# Reshaping a minibinder for a bacterial DUF507 protein

The surface that the binder covers on this bacterial DUF507 domain-containing protein consists mainly of helices and a connecting loop. It mixes nonpolar side chains with acidic and basic ones.

Target sequence: MRLTDARISHLSHRLRNDLQKGGLADFPDEPAAHREAKAVLESYAGAEEAVDAFARDRISRLSRKVPEGGREWDILYRKYFEEEMTRRKL

The starting minibinder, 89 residues long: MSERERERARQRFRAHGGQLTITIGADDFANILTALIPIILDDSISPEEMMRRIKRAVYENLKRKYERDGGENAEEILAAADAQLRKLN

Here is the predicted structure of the unmutated complex.
């Protein structure tokens, strides 16, 4: 699932609300908490983009041409993407 | 966490009769969220399981802070955190 700015804001808000509704936590500086959550999620999104680029590059280096958008391309992309995610412990 | 933030957390713990309602600073929230990224992105996890994992992350983060930094009530807070973690397993 792709992390957009809207998704990042939603997850940060949802997590803070869940913690507050559960009686677990109080957030004295909600804007600062939001900024830090956004930074964490943006860092993850950047790493995810790097893994995407790695997977695409790996397919492009194959000795035969595999057209993007085809079934084989999708299978290879998922395989290489997940392998690299695992290698980076993401 | 600054010593002032640690003292405020201890005071809120005592004020709630030993219930672990804590003040989460921005750094604490970032650490908790980092631990939860794979889980919060997994839409198949039930709301109940999500809350359980969030609670676990909060109590584990609290333990790490007091194990590292100590304090007047650290043993009591650590024992309370351990008790909550046992309930979550």
């Amino acid at each position: 699932m792709r992390l957009t700015d809207a998704r990042i804001s939603h997850l940060s808000h949802r997590l803070r609300n869940d913690l507050q509704k559960g009686g677990l936590a109080d957030f004295p500086d909600e804007p600062a908490a939001h900024r830090e959550a956004k930074a964490v999620l943006e860092s993850y999104a950047g790493a995810e983009e790097a893994v995407d680029a790695f997977a695409r590059d790996r397919i492009s280096r194959l000795s035969r041409k595999v057209p993007e958008g085809g079934r084989e391309w999708d299978i290879l992309y998922r395989k290489y993407f997940e392998e690299e995610m695992t290698r980076r412990k993401l | 966490m600054s010593e002032r933030e640690r003292e405020r957390a201890r005071q809120r713990f005592r004020a709630h009769g030993g219930q672990l309602t804590i003040t989460i600073g921005a750094d604490d929230f970032a650490n908790i969220l980092t631990a939860l990224i794979p889980i919060i992105l997994d839409d198949s996890i039930s709301p109940e399981e999500m809350m359980r994992r969030i609670k676990r992350a909060v109590y584990e983060n609290l333990k790490r802070k007091y194990e590292r930094d100590g304090g007047e009530n650290a043993e009591e807070i650590l024992a309370a955190a351990d008790a909550q973690l046992r309930k979550l397993n």

All structures and outcomes here are computed rather than measured, so every effect on binding is a prediction. Each variant is made from the running best and compared with it. The starting design, which has no reliable placement on the target, holds that role first.

## Variant 1: p.Lys55Gly

The p.Lys55Gly variant is predicted to be about as good a binder as the running best. Glycine removes a long, positive side chain from the binder's third helix, but neither design docks convincingly, so there are no contacts to compare. The change is not kept.

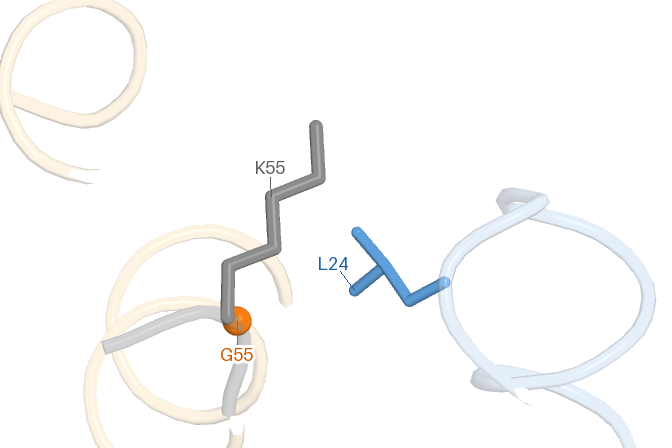
The p.Lys55Gly change near target Leu24, with the old side chain gray, the new one orange and target residues blue, as in all close-ups. Dashes in these pictures mark polar contacts in a single prediction; the text goes by what most predictions agree on, which may be fewer bonds.

## Variant 2: p.Ile22Val/p.Ala30Val

With p.Ile22Val/p.Ala30Val, the modelled complex stays about as strong as before. Val22, in the binder's second strand, forms backbone hydrogen bonds with target Leu24 and Asp26, while Val30, in its second helix, rests against target Glu36 and Val40. These plausible contacts bring no clear advantage, and the starting design stays.

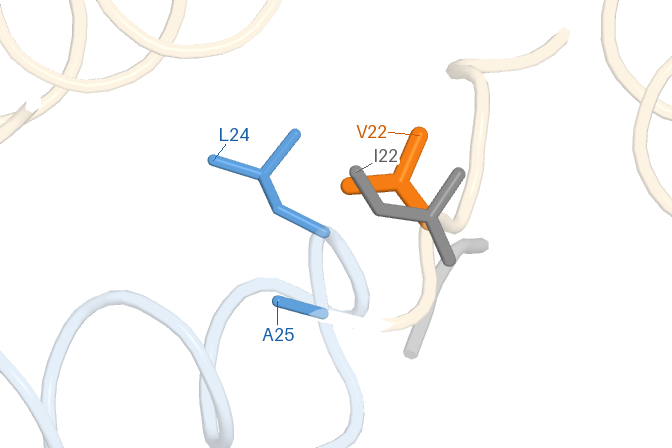
The p.Ile22Val change beside target Leu24 and Ala25.

## Variant 3: p.Leu33Ser/p.Lys55Val

Should the binder carry p.Leu33Ser/p.Lys55Val, its affinity is expected to fall. Neither design has a dependable placement, so contacts cannot explain this. Serine and valine both suit helices less well than the residues they replace, which may unsettle the binder's second and third helices. Both changes are dropped.

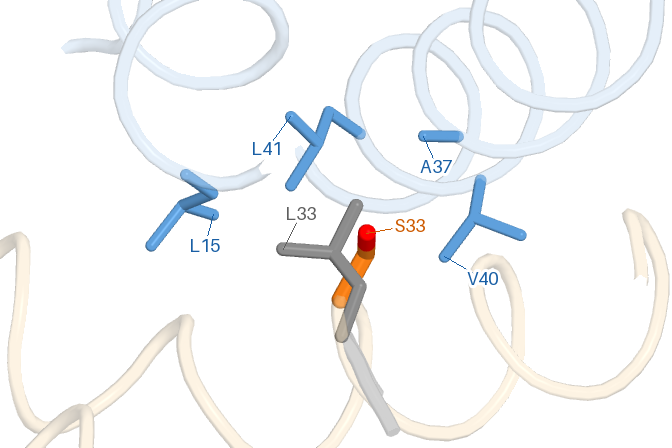
The p.Leu33Ser change with target Leu15, Ala37, Val40 and Leu41.

## Variant 4: p.Phe29Val/p.Ile40Glu

Within the binder's second helix, p.Phe29Val/p.Ile40Glu is predicted to disfavor binding. One change removes an aromatic ring and the other replaces a hydrocarbon side chain with an acid. The loss of nonpolar surface may be responsible, though the docking remains too uncertain to tell. The starting design remains the running best.

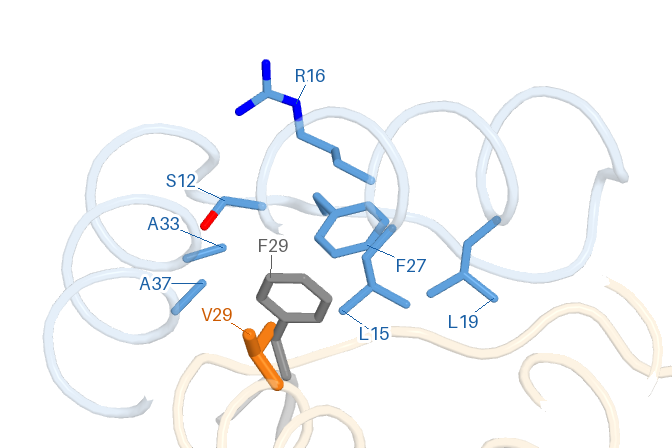
The p.Phe29Val change among target residues including Leu15, Leu19, Phe27 and Ala33.

## Variant 5: p.Ala15Gln/p.His16Arg

The p.Ala15Gln/p.His16Arg variant is predicted to be a better binder than the running best. Neither new residue, both in the binder's first strand, keeps a steady hold on the target, so their contacts do not account for the gain.

The binder does now settle into a defined position. Its second strand lies along the target loop, where binder Thr21 hydrogen-bonds to the backbone of target Gly23 and binder Ile22 pairs with the backbone of target Leu24 and Asp26. Both changes are carried forward.

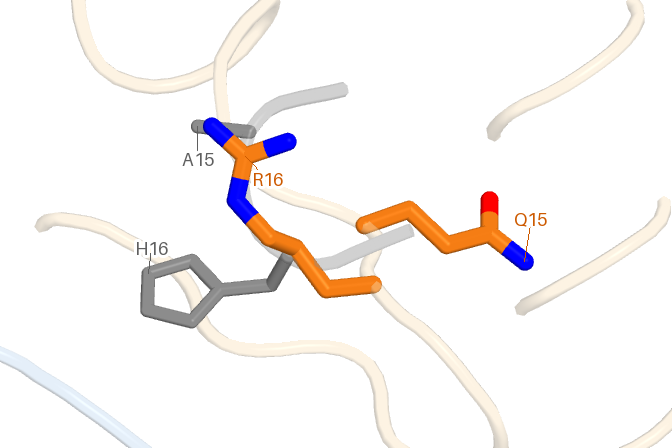
The p.Ala15Gln/p.His16Arg changes, with the old binder laid onto the new pose and no target residue near enough to draw.

## Variant 6: p.Gln15Phe/p.Ile37Val

Owing to p.Gln15Phe/p.Ile37Val, the modelled complex strengthens greatly. Binder Phe15 lies against target Ala25, whereas glutamine had no lasting partner. In the second helix, the smaller Val37 retains isoleucine's contacts with target Leu41 and Tyr44.

The binder also shifts, so that its first strand takes over the target loop. Its Thr21 and Ile22 lose their hydrogen bonds, its Arg14 pairs with the backbone of target Asp26 and touches Pro28, and its Phe13 meets target Ala33. The new ring may favor this arrangement by covering a nonpolar spot, but the two changes are not tested separately. Both are kept.

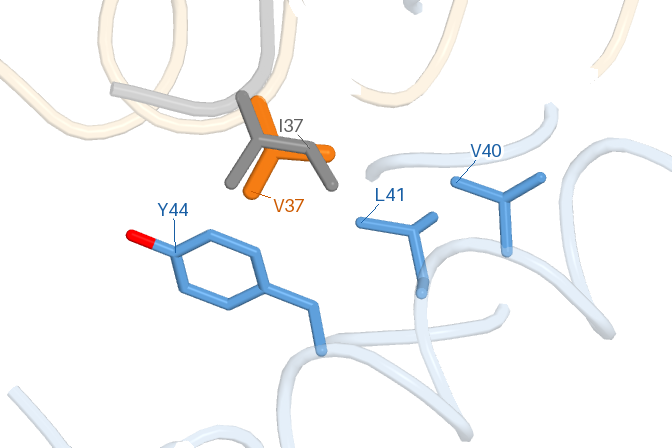
The p.Ile37Val change beside target Val40, Leu41 and Tyr44.

## Variant 7: p.Phe15Trp

Should the binder carry p.Phe15Trp, its predicted affinity will fall sharply. Tryptophan loses the contact with target Ala25, and binder Phe13 and Arg14 give up the contacts just described as the second strand returns to the loop. The larger ring probably cannot fit where phenylalanine does, so being aromatic is not enough. Phe15 stays.

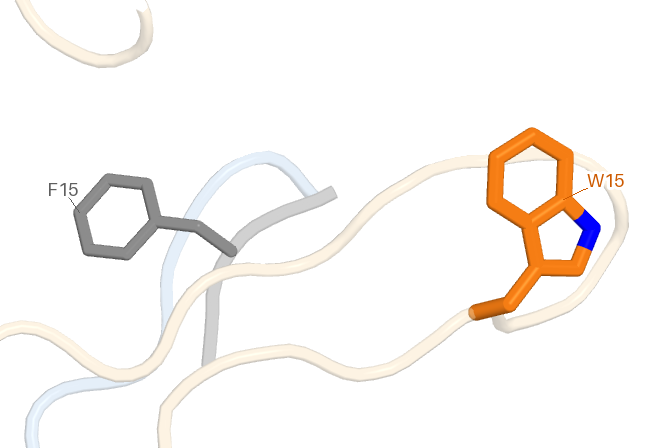
The p.Phe15Trp change, with the old binder superposed on the new pose and no target residue in drawing range.

## Variant 8: p.Leu36Phe/p.Ile40Trp

Within the binding region, p.Leu36Phe/p.Ile40Trp strongly disfavors predicted binding. In the running best, binder Leu36 nestles against target Leu15 and Leu19, and binder Ile40 against target Leu11 and Leu15. With both made aromatic, no reliable complex emerges. Crowding between closely fitted helices is a likely cause, though either change could be responsible. Neither is kept.

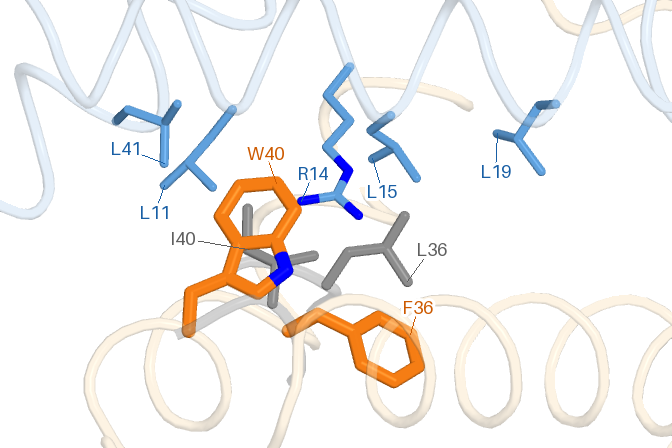
The p.Leu36Phe/p.Ile40Trp changes with target Leu11, Arg14, Leu15, Leu19 and Leu41.

## Variant 9: p.Arg14Gln

The p.Arg14Gln variant is predicted to be a far worse binder than the running best. Binder Arg14 makes a backbone hydrogen bond and a salt bridge with target Asp26, and lies against both Asp26 and Pro28. With glutamine, the binder has no dependable placement. Since glutamine offers the same backbone groups, the loss points to arginine's charge or reach. Arg14 is retained.

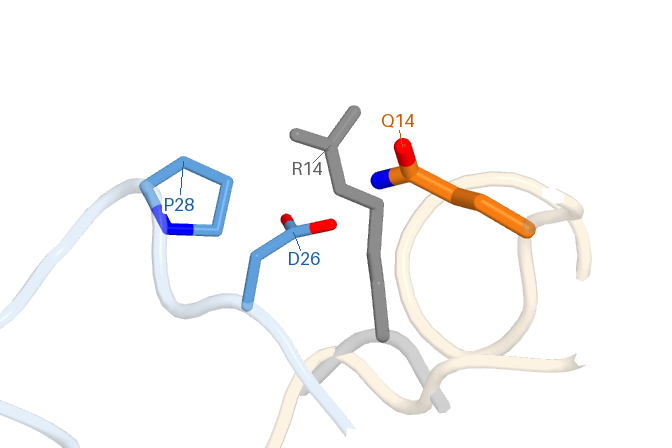
The p.Arg14Gln variant laid onto the earlier design's pose, with target Asp26 and Pro28.

## Variant 10: p.Arg16His

Owing to p.Arg16His, the computed complex weakens greatly. Binder Arg16 pairs with the backbone of target Leu24, leans on that residue and forms a salt bridge with target Asp26. Histidine, the original residue, sustains none of this, and the binder slips back to its second-strand arrangement. The long, flexible arginine appears to help hold the first strand in place, and it stays.

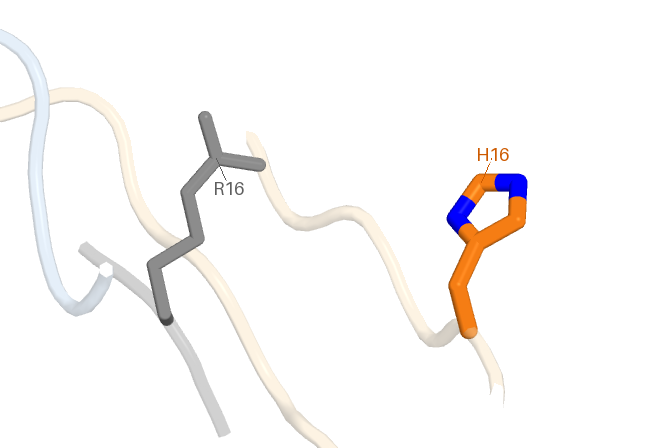
The p.Arg16His change, with the old binder laid onto the new pose and no target residue close enough to show.

## Variant 11: p.Asp43Glu/p.Lys55Ser

Should the binder carry p.Asp43Glu/p.Lys55Ser, its affinity is expected to drop steeply. In a binder loop, Glu43 reaches target Met1 and forms a salt bridge with target Arg7, where aspartate had no steady contact. Binder Ser55, however, only grazes target Leu24, which lysine rested against, and the binder shifts, losing first-strand contacts. Lysine's long hydrocarbon stem may matter now that the binder has a defined position, although the pair leaves this unproven. Both changes are discarded.

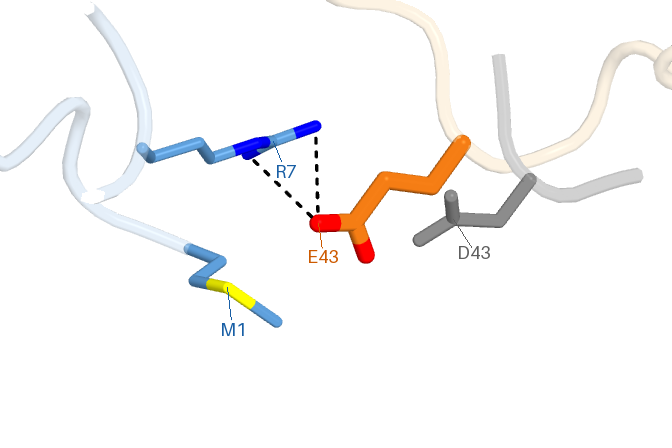
The p.Asp43Glu change with target Met1 and Arg7.

## Variant 12: p.Phe15Ala/p.Leu41Phe

At the interface, p.Phe15Ala/p.Leu41Phe is predicted to disfavor binding. Binder Phe41 presses against target Met1, Leu3, Arg7 and Leu11, where leucine made only glancing contact. Binder Ala15 loses target Ala25, however, and the second strand again replaces the first. Together with the tryptophan result, this suggests that position 15 needs about the size and shape of phenylalanine. The running best is unchanged.

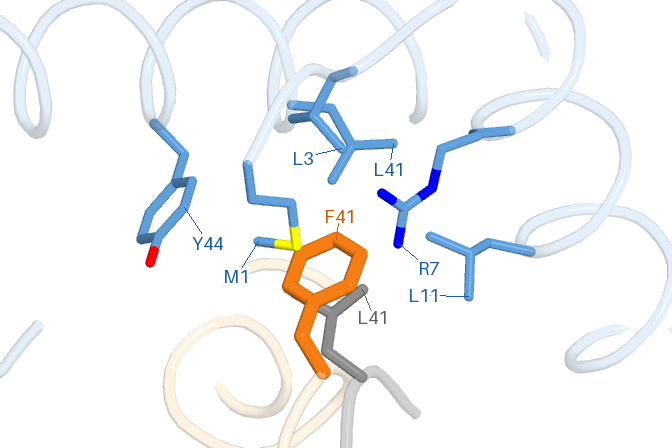
The p.Leu41Phe change with target Met1, Leu3, Arg7, Leu11, Leu41 and Tyr44.

## Variant 13: p.Arg14Asn/p.Tyr59Val

The p.Arg14Asn/p.Tyr59Val variant is modelled as a worse binder than the running best. Val59, in the binder's third helix, still touches target Leu24 as tyrosine did. Binder Asn14 loses target Asp26 and Pro28, and its first-strand neighbors lose contacts as the binder moves. This echoes the glutamine result, though valine may contribute too. Neither change is adopted.

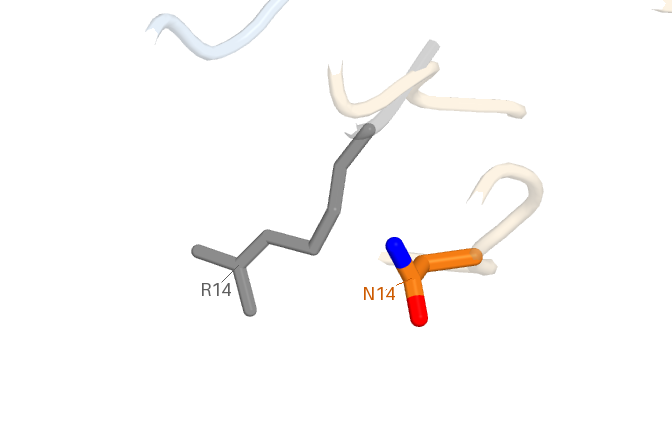
The p.Arg14Asn change, with the old binder superposed on the new pose and no target residue near enough to draw.

## Variant 14: p.Met50Thr

Owing to p.Met50Thr, the modelled complex strengthens. Both residues at this third-helix position merely brush target Arg14, so local contacts do not explain the gain. Elsewhere, binder Arg8 gains a salt bridge with target Glu36, and binder Gln11 and Phe13 close against target Ala32, suggesting an indirect effect. Binder Arg16 loses its salt bridge with target Asp26, which therefore seems dispensable. The change is carried forward.

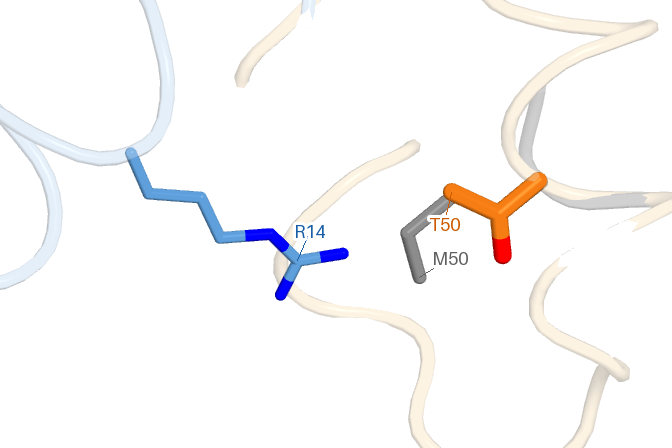
The p.Met50Thr change beside target Arg14.

## Variant 15: p.Arg16Trp/p.Ile40Asp

Should the binder carry p.Arg16Trp/p.Ile40Asp, its computed affinity will fall markedly. Binder Trp16 loses arginine's hold on target Leu24, and the binder shifts. Binder Asp40 gains a salt bridge with target Arg14, but gives up isoleucine's contact with target Leu11 and sits near the negative charge of target Asp18. Lost strand pairing and charge repulsion could each contribute. The pair is rejected.

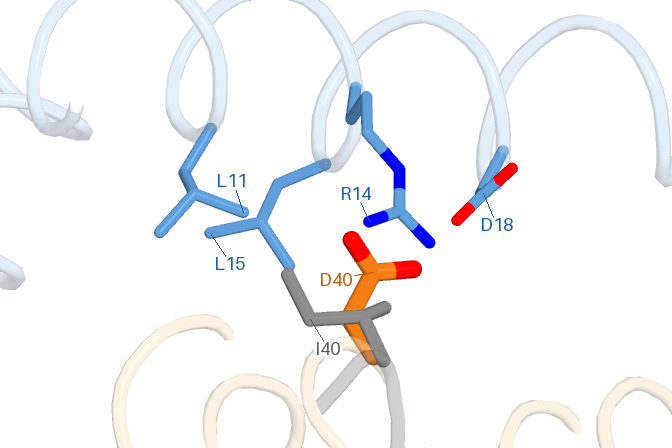
The p.Ile40Asp change with target Leu11, Arg14, Leu15 and Asp18.

## Variant 16: p.Arg14Tyr/p.Asp43Gln

In the binding region, p.Arg14Tyr/p.Asp43Gln is predicted to disfavor binding strongly. Binder Tyr14 hydrogen-bonds to target Asp26 but lacks arginine's backbone pairing and its contact with target Pro28, while binder Gln43 only skims target Arg7. The binder moves, and its Arg8 loses the salt bridge with target Glu36. Losing Arg14 is the likelier cause, given the other replacements there. Neither change is kept.

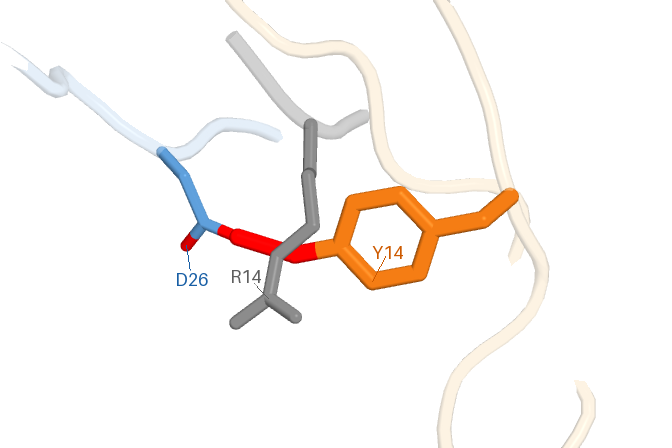
The p.Arg14Tyr change near target Asp26, with the old binder laid onto the new pose.

## What this target wants from a binder

The overall best is variant 14, which differs from the start by p.Ala15Phe/p.His16Arg/p.Ile37Val/p.Met50Thr and is predicted to bind far better.

Its sequence: MSERERERARQRFRFRGGQLTITIGADDFANILTALVPIILDDSISPEETMRRIKRAVYENLKRKYERDGGENAEEILAAADAQLRKLN

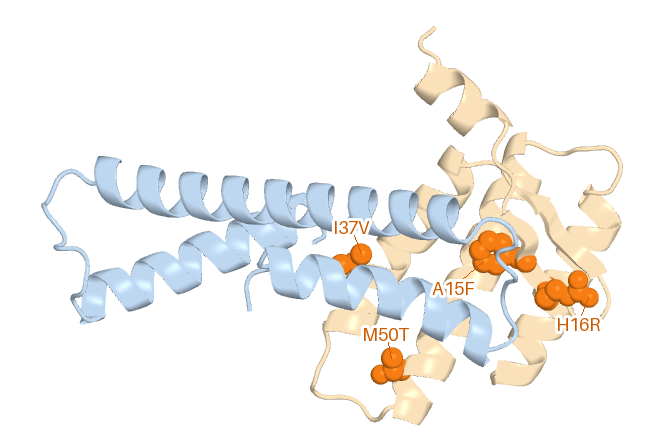
The whole final complex, with the target pale blue, the binder pale orange and side chains that differ from the start as orange spheres.

The predictions favor a binder whose first strand pairs with the backbone of target Leu24 and Asp26. That strand does best with arginine at positions 14 and 16 and phenylalanine at 15, while its Phe13 covers target Phe27, Ala32 and Ala33.

Against the target's helices, the predictions favor a nonpolar face made of binder Phe29, Leu33, Leu36, Val37, Ile40 and Leu41. The binder's third helix adds Met51 and Ile54 against target Asp18, and Lys55 and Tyr59 against target Leu24, with threonine preferred over methionine at binder position 50.

The models argue against a much larger or smaller side chain at binder position 15 and against replacing either neighboring arginine. With less certainty, because the changes come in pairs, they also discourage acids at 40, aromatic bulk at 36 and 40 together, and small side chains at 29, 33 or 55. Above all, they favor keeping the first strand on the target loop, since no salt bridge or packing gained elsewhere makes up for dislodging it.